# Changes to a minibinder against a YdaT domain protein

The target is a bacterial toxin YdaT domain-containing protein.

Target sequence: MQPLTYQQTSGFSPTAVINRSQTKQAPGHEKIRDAVRAWSAADNQDVVAALIVNEYREQGGGTIDFPDDVSRARQKLFRFLDNKFDSEKYRNNVRELTPAILAVLPLDYRGHLVEQDSFMARLAEMEKELSEAKQAVILNAPRHQKLKEMSEGIVSMFRVDPDLAGPLMAMVTTMLGAI

Starting minibinder: SPSPAEKKRRKKLKKELAEEFAPAGAEVAQDNGVDVTVDDVRGMLLFLANGGSGDDDDDISEEDKAKYRRFIAQNLEIAVAIGVLYLFLVLAAL

Co-folded model of the target and the binder:
């Protein structure tokens, strides 16, 4: 057996890509739920609910009657988002709330909304990783750190367009051998 | 075409850069869930430096060559990133 369990099929690329590009969709609803849940986990569910409900009312409201009590409004909002019984009414309620949610959702959580195109999610991750590589160079990080960050940036680029990885690997191998 | 002395210099340079870069390459692989050692990455880099072929260079066993080919096939994006950066380091040092 080769050392270090090289035969492991749960290698890096499926796990990292699956978290972003493989989120299956009840379209829109589940992505909205996941975005609001991520936001509320980093902040406070009552605050998040109050912001969404206030914006819903400012936009003119609709068919949903939210109570004035923040805790009860929160419970009602998250009941629609969770939609544990797979109700069409709750799906319609989330559709009504979507413009208000999008109006107040902080930018940091909008990555959950790129559900229709896993390419866009990989592109967003690439931009983040390349920014980190750039920072390492600009800030003159230690050489080891620069090499690590640059390598991770390159990994992220090939995740955007994996079909190019094979031909480029062959080219790199050929060039290294020719030197 | 490089002279025999220049070929020897380039081989030494490739080996020295593989030693230097392998820790960072291993860390990238490990951070991305691949269980490899620094020695594994260093060996893979030297395999790439020989063109990845089965040449009669006796520095690398056939067992190790098979291991490196499997690593590359199973972790292509990581392997190409490490390989590209290693190539650039070698080219910059020439």

All structures and effects on binding here are computed, so they are plausible estimates rather than measurements.

## Around the target's C-terminal helices

The first variant changes binder glycine 51 to serine and gives a predicted loss. Gly51 sits in a loop that grazes target Thr173 and Gly177, whereas serine brushes only Thr173. Binder Arg10 also loses its packing against target Ile179, and binder Leu48 against Thr173. Glycine's flexibility may help the binder settle around this end of the target.

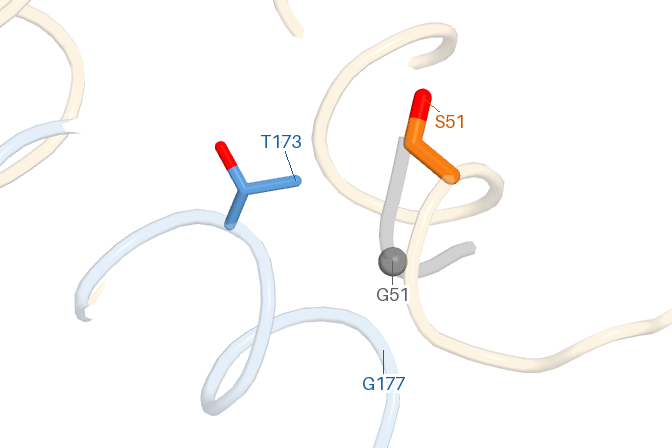
Binder glycine 51 (gray) to serine (orange), with target Thr173 and Gly177 in blue. Each close-up shows one of several predicted models, with close polar atoms joined by dashes; some don't hold up in repeat predictions, and the text doesn't count them.

Changing alanine 81 to valine, in binder helix 4, is predicted to weaken binding. Ala81 rests against target Ile154 and Val155. Valine adds target Ser151 and Phe158, but the binder shifts, and its helix 1 loses packing against target Lys148 and Ile179. The branched side chain seems to fit only by displacing the binder.

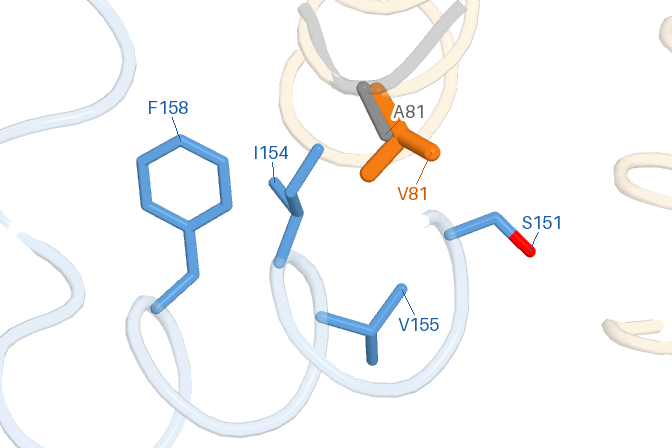
Alanine 81 to valine beside target Ser151, Ile154, Val155 and Phe158, with the old binder superposed on the new pose.

With valine 28 changed to lysine in binder helix 1, predicted affinity decreases sharply. Val28 lies against target Lys148, Ser151 and Glu152. The variant cannot be placed reliably on the target, so its contacts are unknown, but a long, positive side chain next to Lys148 could bring both crowding and repulsion.

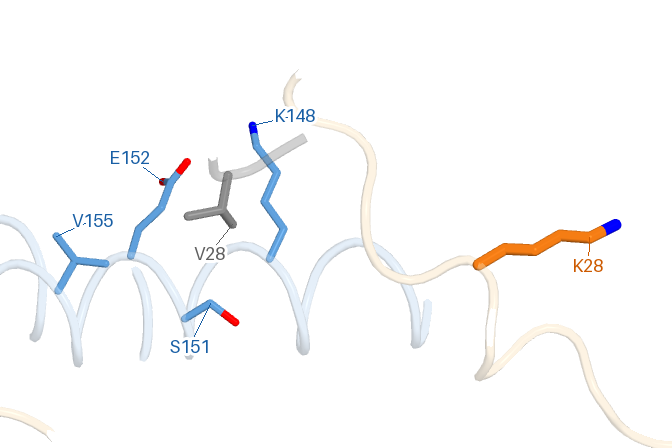
Valine 28 to lysine, overlaid on the earlier pose, with target Lys148, Ser151, Glu152 and Val155.

The change of isoleucine 78 to methionine, in binder helix 4, comes out behind in the prediction. Both side chains meet target Val155, though the binder moves and its Ala24 picks up target Lys148. These contacts do not explain the loss; perhaps the stiffer isoleucine holds the helices together better.

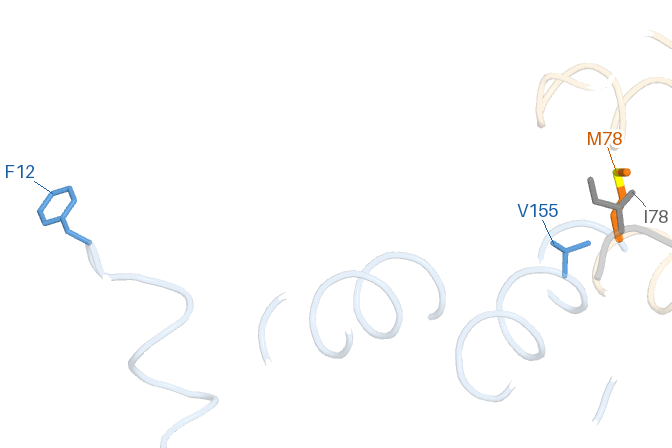
Isoleucine 78 to methionine, with target Phe12 and Val155.

## Helix 3 and a loop near the target's N-terminus

Changing arginine 70 to lysine, in binder helix 3, leaves predicted affinity about the same. Neither residue makes a lasting contact with the target, and the positive charge is conserved. The starting design remains the baseline.

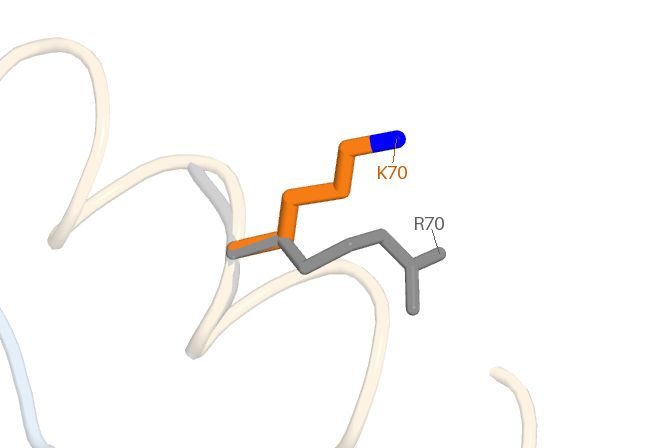
Arginine 70 to lysine, with the old binder superposed on the new pose and no target residue near enough to draw.

In the same helix, lysine 67 to threonine is also computed to be neutral. The binder sits somewhat differently, but neither side chain engages the target consistently, which may be why losing length and charge matters little.

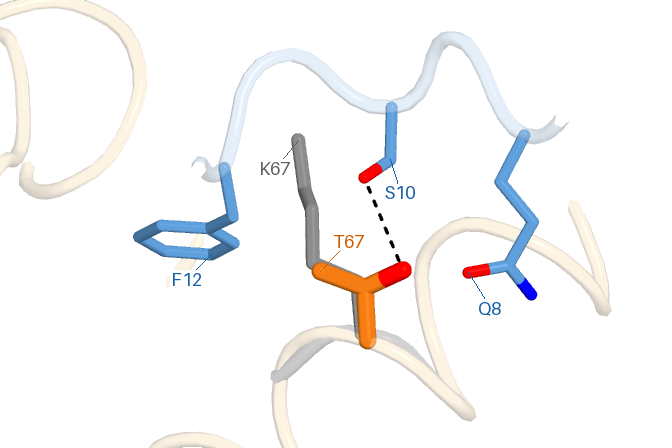
Lysine 67 to threonine near target Gln8, Ser10 and Phe12, with the old binder superposed on the new pose.

Taking binder arginine 70 to alanine brings no appreciable predicted gain or loss. This removes the charge and most of the side chain, again with no stable target contact on either side of the change. Together with the lysine variant, it suggests that the interface asks little of this position.

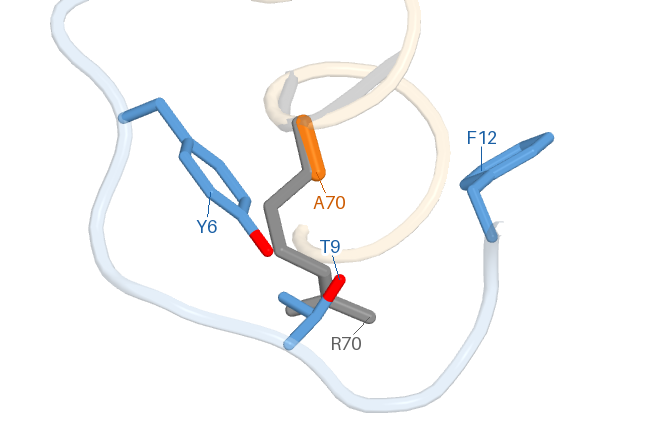
Arginine 70 to alanine near target Tyr6, Thr9 and Phe12, with the old binder superposed on the new pose.

Glutamine 74 to alanine, still in binder helix 3, comes out level in the prediction. Glutamine has no regular partner on the target, while alanine touches target Pro14, and binder Leu76 gains target Gly166. The added contacts bring no evident benefit, and the change is not kept.

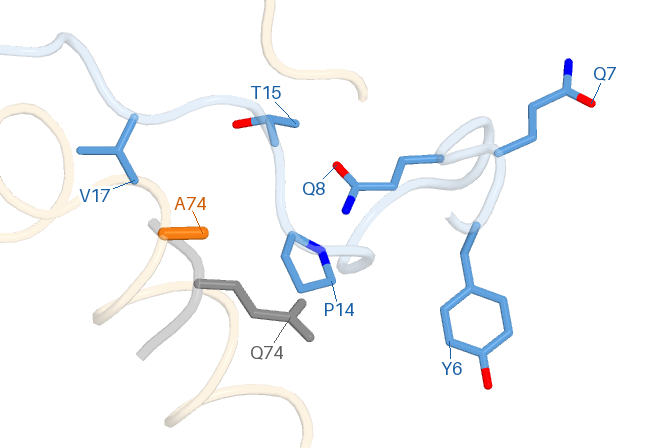
Glutamine 74 to alanine, with target Tyr6, Gln7, Gln8, Pro14, Thr15 and Val17.

Predicted binding is essentially unchanged when binder threonine 37 goes to serine. This loop residue keeps its hydroxyl and gives up a methyl group, without holding on to the target in either form.

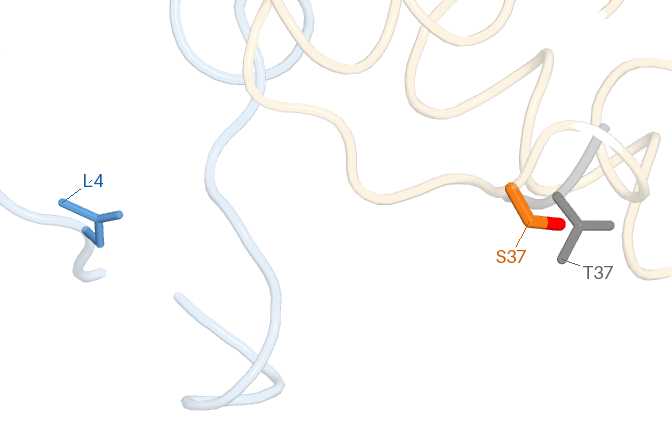
Threonine 37 to serine, with target Leu4.

## The helix 4 face and the interface rim

Changing valine 80 to tryptophan, in binder helix 4, produces a large predicted loss. Val80 nestles among target Phe158, Leu168 and Met169. The variant yields no trustworthy bound arrangement, so the explanation is an inference: the site is hydrophobic, but probably far too tight for an indole ring.

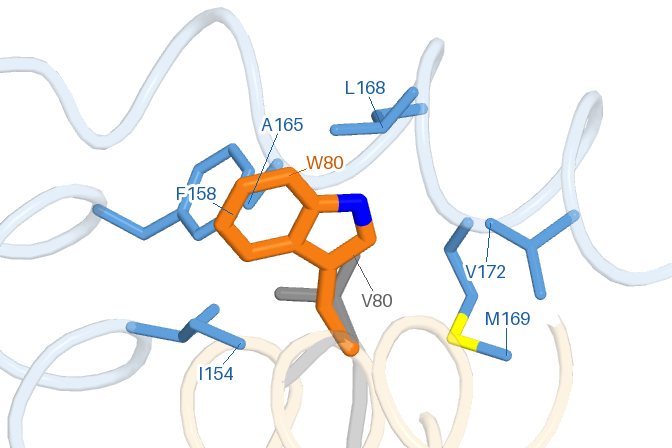
Valine 80 to tryptophan, overlaid on the earlier pose, with target Ile154, Phe158, Ala165, Leu168, Met169 and Val172.

Valine 34 to leucine, in a binder loop, makes little difference to predicted affinity. Valine only skims target Phe12, and leucine finds no consistent partner. Binder Leu76 again gains target Gly166, again without evident benefit.

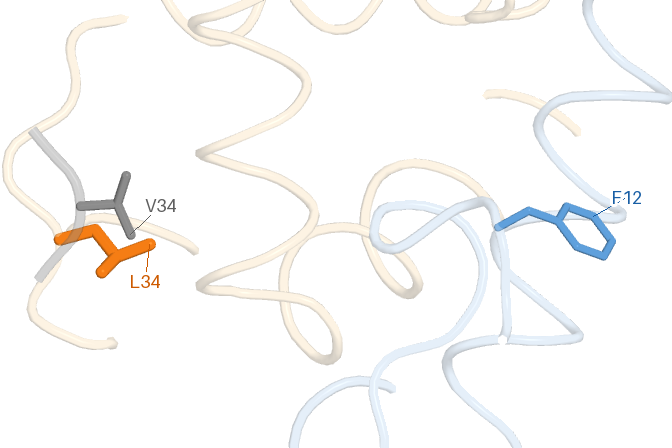
Valine 34 to leucine, with target Phe12.

Changing binder valine 80 to alanine produces a large predicted gain and becomes the baseline. Alanine keeps target Phe158 and Met169 and exchanges Leu168 for Ala165. Nearby, binder Leu76 gains target Gly166 and binder Ala81 gains Phe158, while in helix 1 Ala24 reaches target Lys148. Packing is lost between binder Leu48 and target Thr173, and between binder Val84 and Leu168.

Alanine is thus favored over valine, and valine over tryptophan. That order suggests that the helices meet closely here, and that a lone methyl group lets helix 4 seat more snugly.

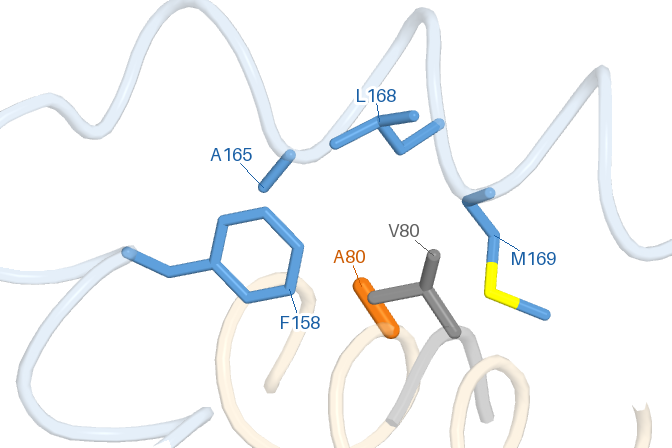
Valine 80 to alanine, with target Phe158, Ala165, Leu168 and Met169.

On the Ala80 baseline, changing binder glutamate 77 to isoleucine increases predicted affinity, and this too is carried forward. Glu77, a turn away in helix 4, forms a salt bridge with target Arg20 and leans on target Phe158. Isoleucine gives up the bridge but covers target Val155, Phe158, Arg159 and Pro162, and binder Val84 gains target Ile154. Burying this largely nonpolar patch, presumably including the hydrocarbon stem of Arg159, appears to be worth more than the charge pair.

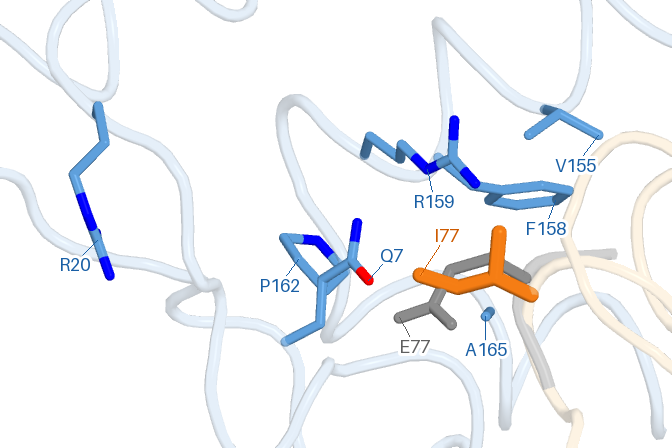
Glutamate 77 to isoleucine, with target Arg20, Val155, Phe158, Arg159 and Pro162 among the residues drawn.

With Ile77 and Ala80 in place, binder alanine 81 to valine is computed to be strongly unfavorable. Ala81 now contacts target Ile154, Val155 and Phe158, and valine loses Phe158. As the binder shifts, its Val84 regains target Leu168, but its Glu20 loses both packing and a salt bridge with target Arg143, and its Ala24 leaves target Leu147. Trimming position 80 has apparently made no room next door.

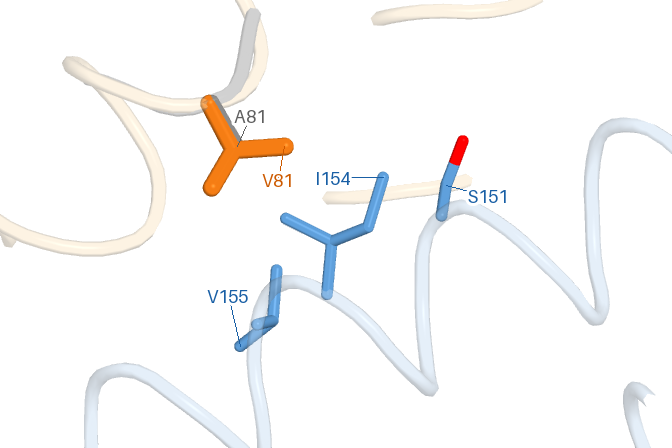
Alanine 81 to valine beside target Ser151, Ile154 and Val155, with the old binder superposed on the new pose.

Binder alanine 81 to leucine also comes out far behind in the prediction. Leucine keeps alanine's partners and adds target Ser151, and binder Val84 returns to target Leu168. Once more helix 1 pays: binder Ala24 and Val28 lose target Lys148, and binder Glu27 loses its hydrogen bond to target His144. Since leucine is comfortable in helices, bulk is a likelier common cause than valine's branching near the backbone.

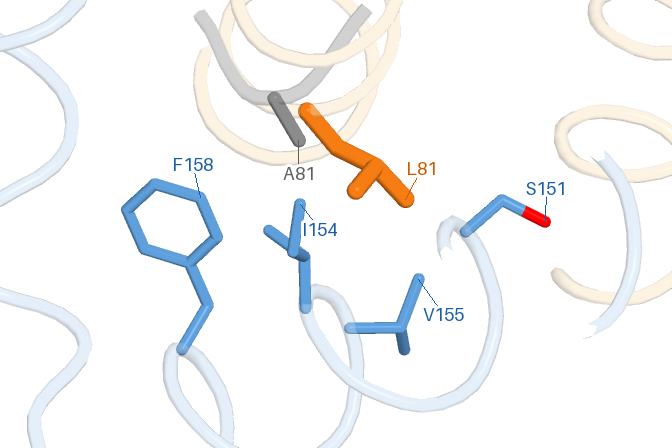
Alanine 81 to leucine, with target Ser151, Ile154, Val155 and Phe158.

At the rim, changing binder glutamine 74 to glutamate has no clear effect on predicted binding and is not adopted. Glutamine's glancing contact with target Ser10 disappears, as does the packing of binder Val84 against target Ile154. The new charge has no steady partner on the target and seems to be tolerated.

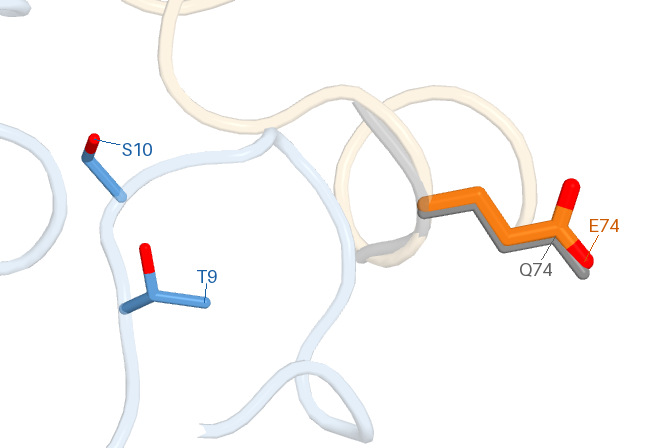
Glutamine 74 to glutamate, with target Thr9 and Ser10.

## The whole interface

The best design combines valine 80 to alanine with glutamate 77 to isoleucine. It comes out far ahead of the start in the prediction, and its interface is modelled with confidence.

Final minibinder: SPSPAEKKRRKKLKKELAEEFAPAGAEVAQDNGVDVTVDDVRGMLLFLANGGSGDDDDDISEEDKAKYRRFIAQNLIIAAAIGVLYLFLVLAAL

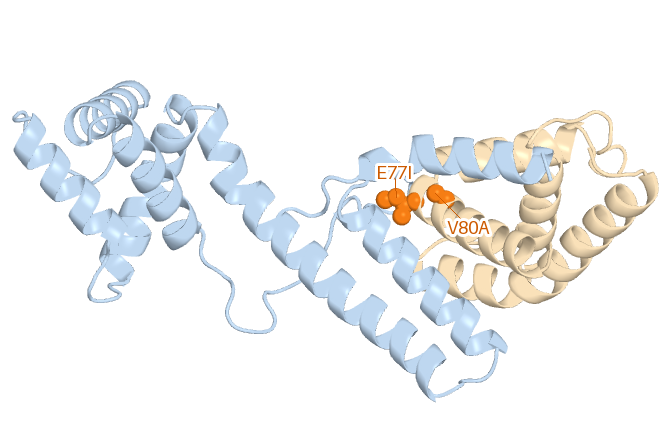
The final complex, with the target pale blue, the binder pale orange, and the changed side chains Ile77 and Ala80 as orange spheres.

The predictions favor a hydrophobic helix 4 whose side chains are sized to the target's surface. Binder positions 80 and 81, beside target Phe158, do best with alanine among the residues tried. Position 77 has room for a larger nonpolar side chain, and position 78 prefers isoleucine to methionine. Farther along, binder Leu85, Leu87 and Val90 extend the modelled packing over target Leu147, Met150, Val172, Leu176 and Ile179, although no variant tests them.

Binder helix 1 supplies a second surface, with Phe21, Ala24 and Val28 lying along target Leu147 and Lys148. Its polar residues pair with the target as well: Glu20 with Arg143, Glu27 with His144 and Lys148, and Asp31 with Lys148. The changes tried at binder positions 34, 37, 67, 70 and 74 matter little.

The predictions argue against bulk at binder positions 80 and 81, lysine in place of the compact Val28, and serine in place of the flexible Gly51. They favor side chains that let helix 4 lie snugly against the target while helix 1 keeps its contacts.